Client: How can a binder accommodate a site that mixes positively charged side chains, hydrophobic patches and exposed backbone? My target is a secretion system C-terminal sorting domain-containing protein from Flavobacteriaceae.

Target: MLGGSTAFAQSGLRYNNEPRYANQNIEGLSIYPNPAVSNGKLYIESTKNEPKEVELYNVVGKKVFTTTVNNRELNLPYSVNAGIYIMKIKESNATATRKIVVK

Starting nanobody: EVQLVESGGGVVQPGRSLRLSCAASGFSVSDDDMHWVRQAPGKGLEWIGNIMSDGDIFYNPSLKSLVTISRDDSTNTLYLQMNSLRAEDTAIYYCARLSVDDENDDDEDITISWGKGTLVTVSS

Predicted complex (target, then binder):
Amino acid sequence: MLGGSTAFAQSGLRYNNEPRYANQNIEGLSIYPNPAVSNGKLYIESTKNEPKEVELYNVVGKKVFTTTVNNRELNLPYSVNAGIYIMKIKESNATATRKIVVK
Amino acid sequence: EVQLVESGGGVVQPGRSLRLSCAASGFSVSDDDMHWVRQAPGKGLEWIGNIMSDGDIFYNPSLKSLVTISRDDSTNTLYLQMNSLRAEDTAIYYCARLSVDDENDDDEDITISWGKGTLVTVSS
Repeated sequence: MLGGSTAFAQSGLRYNNEPRYANQNIEGLSIYPNPAVSNGKLYIESTKNEPKEVELYNVVGKKVFTTTVNNRELNLPYSVNAGIYIMKIKESNATATRKIVVK
Repeated sequence: EVQLVESGGGVVQPGRSLRLSCAASGFSVSDDDMHWVRQAPGKGLEWIGNIMSDGDIFYNPSLKSLVTISRDDSTNTLYLQMNSLRAEDTAIYYCARLSVDDENDDDEDITISWGKGTLVTVSS
């Protein structure tokens, strides 16, 4: 078993039975389209609609992309290949994690 | 209790092929996203590919021509076929289950479960 990896903690992934300590959720969070397209555009919306810091991790916990989203739009670079990713979003004091499929 | 048990590892000569198996219990492999990951000695984890619950398959582009992932729902088993093995393919190979729990909140709980791994050694 791969226990205690710092890379997994940074991605927001949890092992089985690992407790989750609450952060505030991002109310009304909507990310679309999902599946997304490589070199395509994503829209990230929330009730507060404030600037969001976005990190994208692959399933082994490596950060592959980071950006600040000010106007709801996020452009996926060509370097983000097709696959499954974990998106970590921070808006003010709230955070969220989402599975994103890129085709 | 979720369990993932890899098998099929061993010592193989370069250029040979090898098929790894991952026997799953405590859940159905058709219900979650299933992944293969490897770790070479002294290196970090490298994602190989996955098969999604809907059957879509994605591969690490650097490995795509060398590997094939498949799933047998009737035996609850995930497979990794590796071809044209090279010394750099020496690694511990893990299967993993990626589970998403949506509690009707604005957040997803994403959990990963790992097997114990199976060692593949490619030696000339």

Consultant: It has to balance charge pairing, packing and hydrogen bonds against the cost of displacing water. The starting framework covers target Val59 and Val60, while the acidic CDR3 loop lies along target Thr97 to Lys99. Numbering is sequential along each chain. All structures and binding effects here are computed estimates awaiting experimental confirmation.

Client: With that as our template, what about threonine in place of Phe58 and tyrosine in place of Ile112?

Consultant: This mutant is predicted to be strongly deleterious. In the template, CDR2's Phe58 rests against target Ala82, Gly83 and Lys103, and Ile112 pairs backbones with target Arg14. The mutant has no reliable modelled placement, so contacts cannot explain the result.

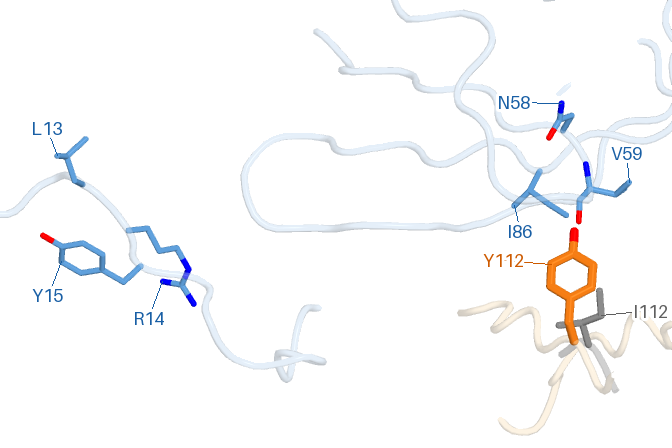
Tyrosine in place of Ile112, with the old side chain gray, the new one orange, and target residues including Arg14 and Val59 blue. In every panel, a dashed line is a polar contact in that particular model; the text goes by what most predictions agree on, which may be fewer bonds.

Client: Methionine in place of His35, with glutamine in place of Glu108?

Consultant: The pair is predicted to strengthen binding and becomes the template. Gln108 keeps glutamate's contacts and adds a backbone hydrogen bond with target Thr97, perhaps seating the loop better. In CDR1, Met35 retains target Val59 but loses Ile84. Neither mutation can be credited alone.

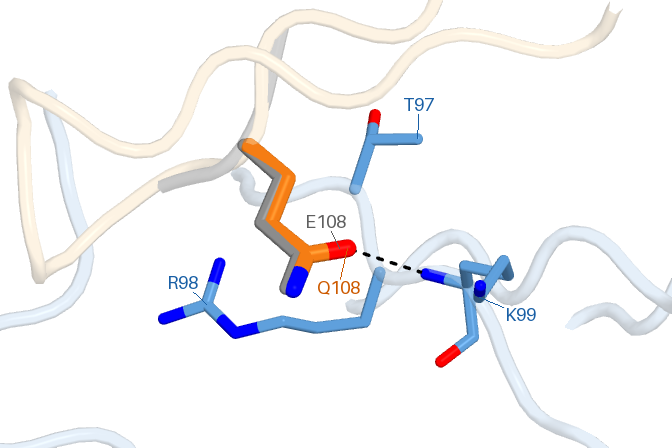
Glutamine in place of Glu108, beside target Thr97, Arg98 and Lys99.

Client: Serine in place of Leu98 and valine in place of Asp107?

Consultant: Binding is predicted to weaken sharply. Ser98 trades packing against target Lys99 for a hydrogen bond, while valine cannot reproduce aspartate's bond to the target Thr97 backbone. The nanobody shifts, suggesting a lost anchor.

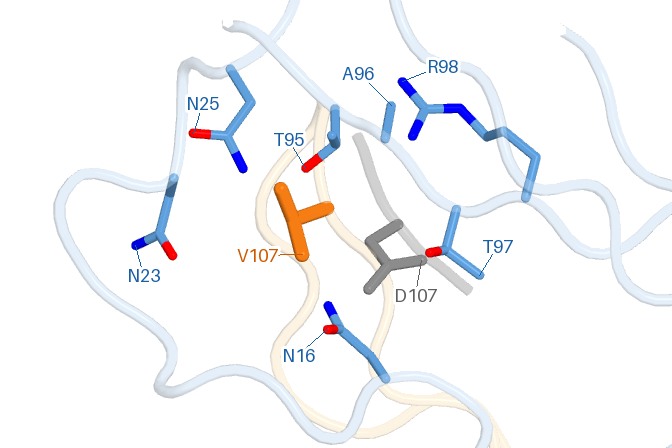
Valine in place of Asp107, near target Asn25, Ala96 and Thr97.

Client: How about serine in place of Asp106 and phenylalanine in place of Ile110?

Consultant: That is predicted to be deleterious. Ser106 reaches target Asn25 but gives up Ile26, Glu27 and Gly28. Phe110 preserves isoleucine's packing, though its bulk may be why binder Leu98 and Val100 lose target Lys99.

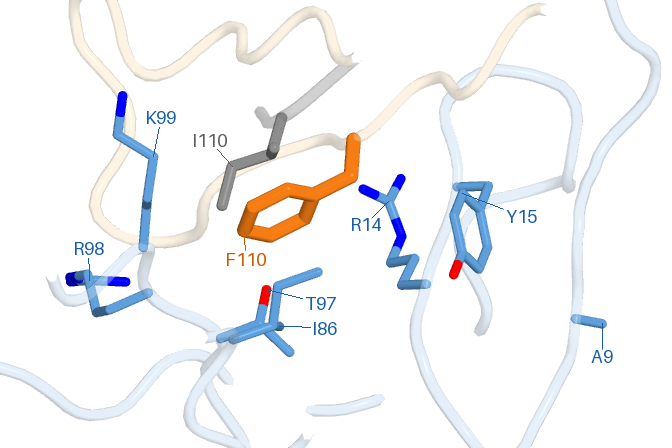
Phenylalanine in place of Ile110, near target Ile86 and Lys99.

Client: Alanine in place of Ile110, with leucine in place of Ile112?

Consultant: Together they are predicted to weaken binding greatly. Leu112 gains packing with target Phe8 and Leu13, but Ala110 loses target Ile86, Arg98 and Lys99. Neighbouring hydrogen bonds to target Thr97 also vanish, so isoleucine may brace the loop.

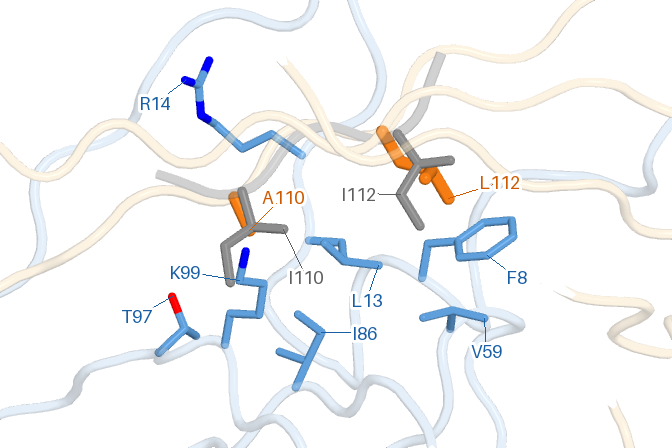
Alanine in place of Ile110 and leucine in place of Ile112, near target Leu13 and Ile86.

Client: Leucine in place of Phe58 and valine in place of Glu103?

Consultant: This is predicted to be beneficial, and both join the template. Leu58 keeps target Gly83 and Lys103 but loses Val101. Val103 grazes target Arg20, where glutamate had no stable partner. Binder Asp106 gains hydrogen bonds to target Asn25 and Leu29, so the benefit may be indirect.

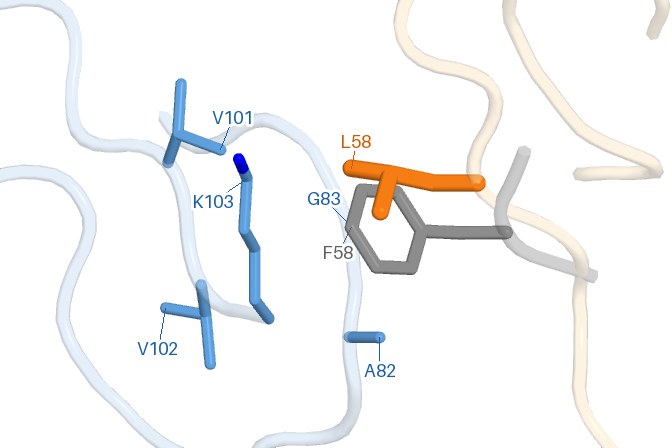
Leucine in place of Phe58, beside target Gly83 and Lys103.

Client: What of asparagine in place of Asp56 and tyrosine in place of Ile112?

Consultant: The mutant is predicted to weaken binding. Tyr112 extends its packing from target Val59 to Leu13 and Tyr15, but uncharged Asn56 forfeits the salt bridge to target Lys103, which may matter more.

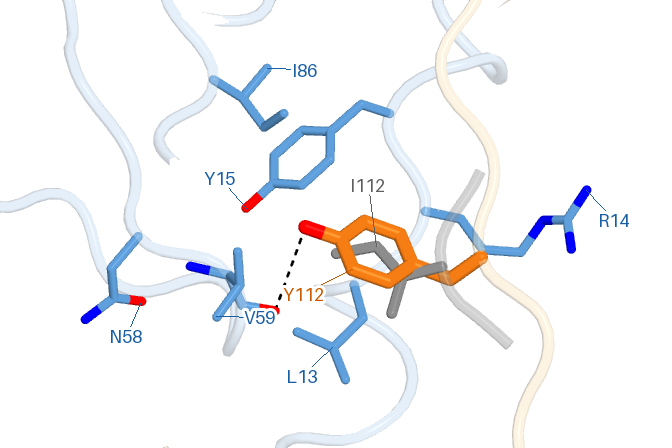
Tyrosine in place of Ile112, among target Leu13, Tyr15 and Val59.

Client: Histidine in place of Met35, plus tyrosine in place of Asp106?

Consultant: Binding is predicted to strengthen, making this the template. Restored His35 regains target Ile84. Tyr106 sheds several of aspartate's hydrogen bonds but lies along target Glu27, Gly28 and Leu29. Removing a negative charge beside that glutamate may help, although either mutation could be responsible.

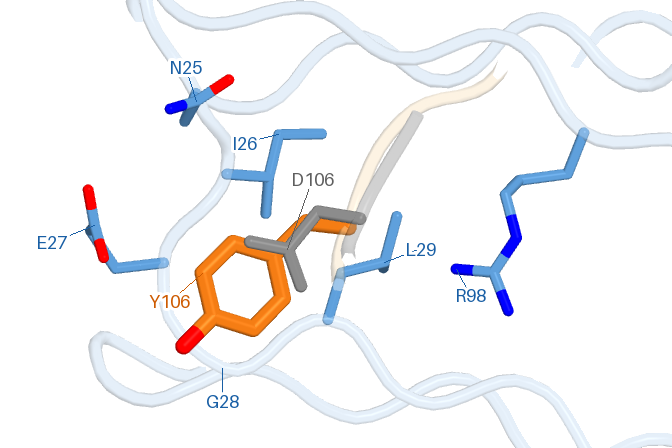
Tyrosine in place of Asp106, alongside target Glu27, Gly28 and Leu29.

Client: Threonine in place of Asn104 and histidine in place of Gln108?

Consultant: They are predicted to be highly deleterious. Thr104 loses the hydrogen bond to target Asn25, and His108 the one to the target Lys99 backbone. The amides probably offer a reach and geometry their replacements lack.

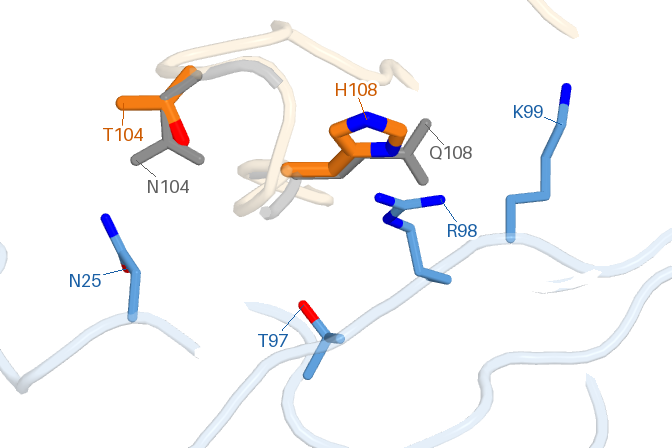
Histidine in place of Gln108 and threonine in place of Asn104, near target Asn25 and Lys99.

Client: And leucine in place of Met52, with glutamate in place of Asp105?

Consultant: That is predicted to be neutral, so the template stays. Leu52 loses target Val101 but maintains hydrophobic contact with Ile84. Either acid at 105 only skims the target.

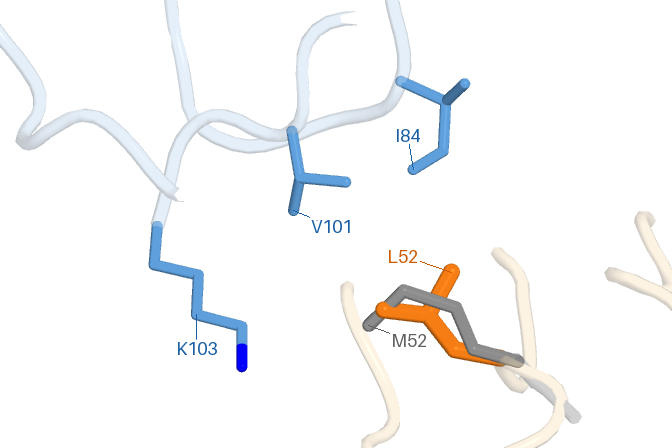
Leucine in place of Met52, near target Ile84 and Val101.

Client: Tyrosine in place of Asn104 and glutamate in place of Ile110?

Consultant: Binding is predicted to weaken severely. No dependable arrangement emerges, leaving the cause uncertain. Burying a charge where isoleucine meets target Leu13 and Ile86 could be costly, as could losing asparagine's bond to target Asn25.

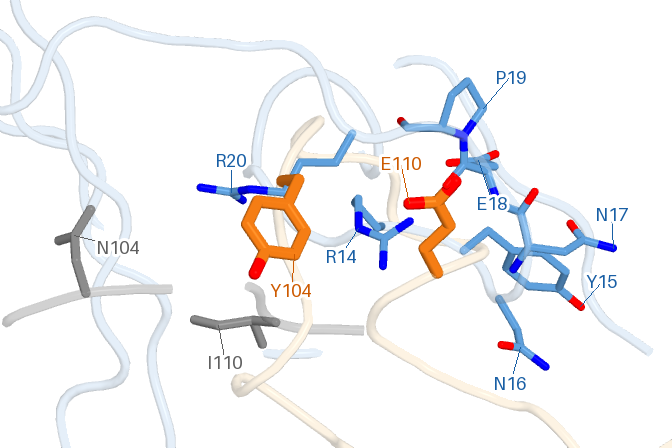
Glutamate in place of Ile110 and tyrosine in place of Asn104, overlaid on the template's pose near target Arg14 to Arg20.

Client: Leucine in place of His35 and alanine in place of Val100?

Consultant: The effect is predicted to be neutral, and neither is kept. Ala100 still reaches target Lys99. Leu35 holds target Val59 and releases Ile84, which binder Asp33 and Asn50 pick up, possibly compensating.

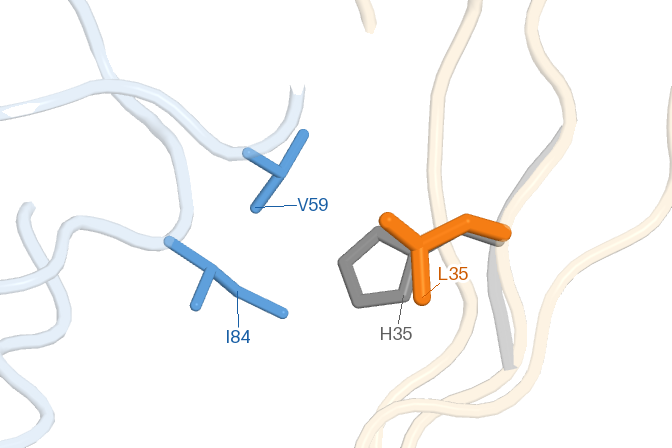
Leucine in place of His35, beside target Val59 and Ile84.

Client: What about leucine in place of Val29 and alanine in place of Leu98?

Consultant: This pair is predicted to be deleterious. Binder position 29 makes no lasting contact either way, whereas Ala98 seems too short to preserve leucine's packing against target Val59.

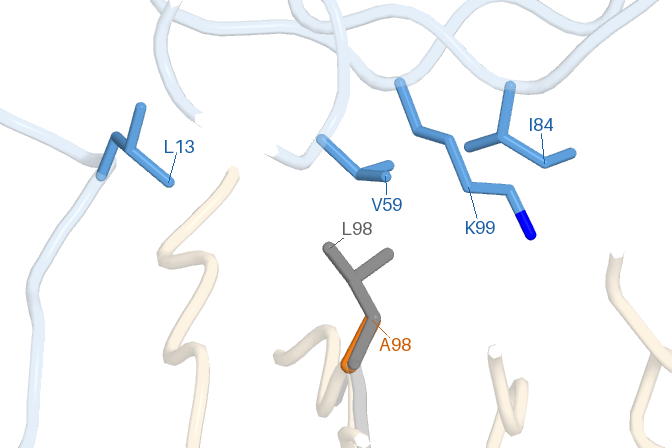
Alanine in place of Leu98, near target Val59 and Lys99.

Client: Valine in place of His35, with tyrosine in place of Asp105?

Consultant: These are predicted to weaken binding substantially. Tyr105 stays peripheral, like aspartate. Val35 loses target Ile84 and scarcely reaches Val59, which histidine, methionine and leucine all cover, so it may be too short. Binder Trp47 loses target Val59 too.

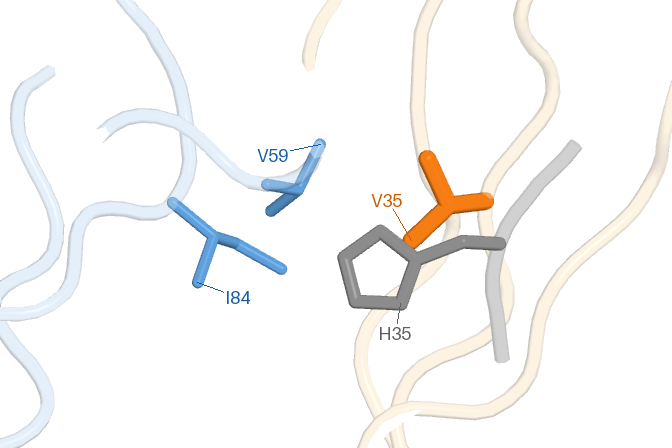
Valine in place of His35, near target Val59 and Ile84.

Client: Phenylalanine in place of Asn50 and leucine in place of Asp107?

Consultant: The combination is predicted to be strongly deleterious. Phe50 adds packing against target Gly83 and Ile84, but Leu107 surrenders the salt bridge to target Arg20 and hydrogen bonds to Asn23 and Thr97. As with valine, a nonpolar side chain appears ill suited here.

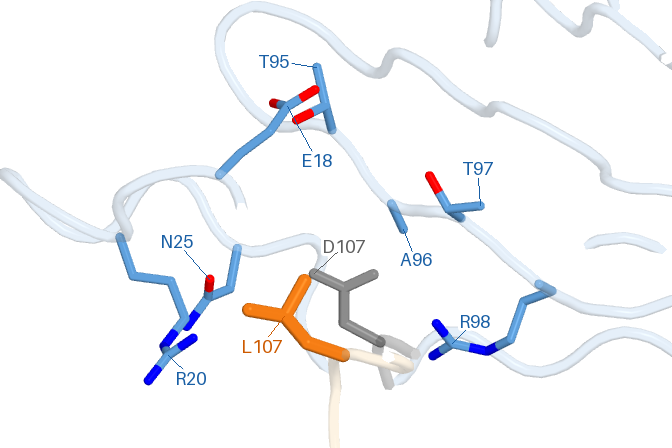
Leucine in place of Asp107, near target Arg20, Asn25 and Thr97.

Client: Glutamine in place of both Asp56 and Ile110?

Consultant: That is predicted to weaken binding. The salt bridge to target Lys103 becomes a hydrogen bond. Gln110 bonds to target Thr97 but loses packing with Leu13, Arg98 and Lys99. The new polar contacts apparently fall short of replacing what is lost.

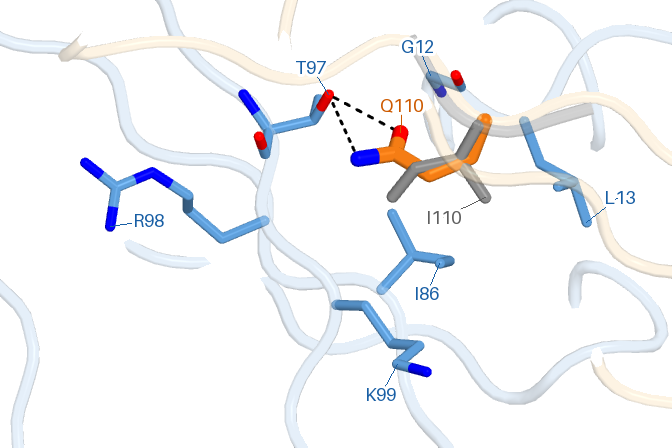
Glutamine in place of Ile110, near target Leu13, Ile86 and Thr97.

Client: Valine in place of Leu58 and tyrosine in place of Val100?

Consultant: This mutant is predicted to be very deleterious. Position 58 moves its contact from target Gly83 to Ala82, while Tyr100 keeps target Lys99. Such small changes do not explain so large an effect.

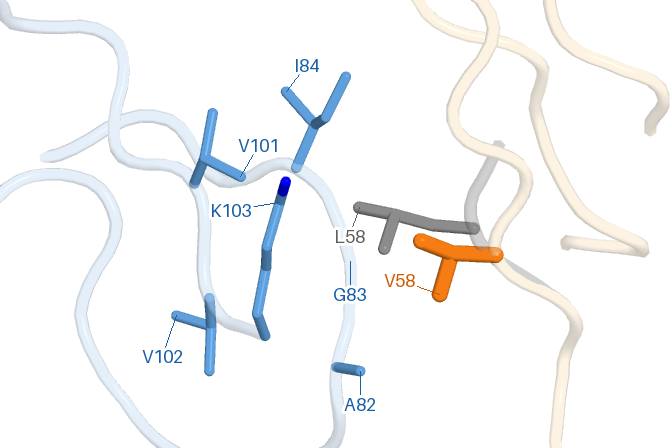
Valine in place of Leu58, beside target Ala82 and Gly83.

Client: Which design comes out best overall?

Consultant: The template carrying Leu58, Val103, Tyr106 and Gln108. Together these mutations are predicted to strengthen binding greatly over the start, and the interface is modelled with confidence.

Its sequence: EVQLVESGGGVVQPGRSLRLSCAASGFSVSDDDMHWVRQAPGKGLEWIGNIMSDGDILYNPSLKSLVTISRDDSTNTLYLQMNSLRAEDTAIYYCARLSVDDVNDYDQDITISWGKGTLVTVSS

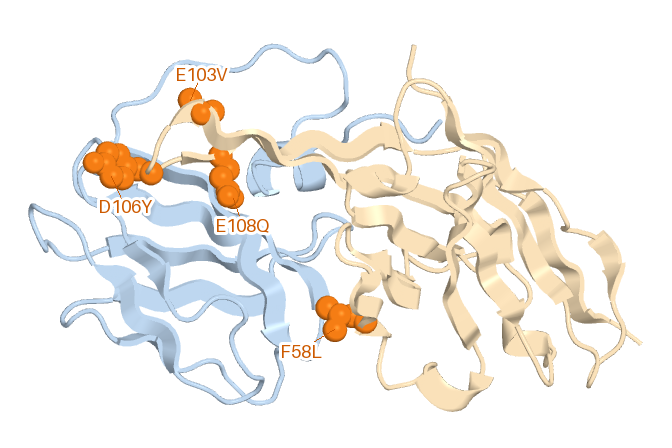
The final complex, with the target pale blue, the binder pale orange and side chains that differ from the start as orange spheres.

Client: So what does this target want from a binder?

Consultant: The predictions favor a CDR3 with hydrophobic Ile110 against target Leu13 and Ile86, acidic Asp107 and Asp109 facing the target's arginines, hydrogen-bonding amides at 104 and 108, and tyrosine at 106. They also favor Asp56 opposite target Lys103, leucine at 58, and side chains at 35 and 98 long enough to reach target Val59. Binder Asp33's salt bridge to target Lys99 and the framework's hydrophobic contacts persist, though no mutation tests them.

They argue against nonpolar residues at 107, small, polar or aromatic replacements at 110, uncharged amides at 56, threonine or valine at 58, and tyrosine at 112. Because the mutations come in pairs, each single-position preference remains an inference.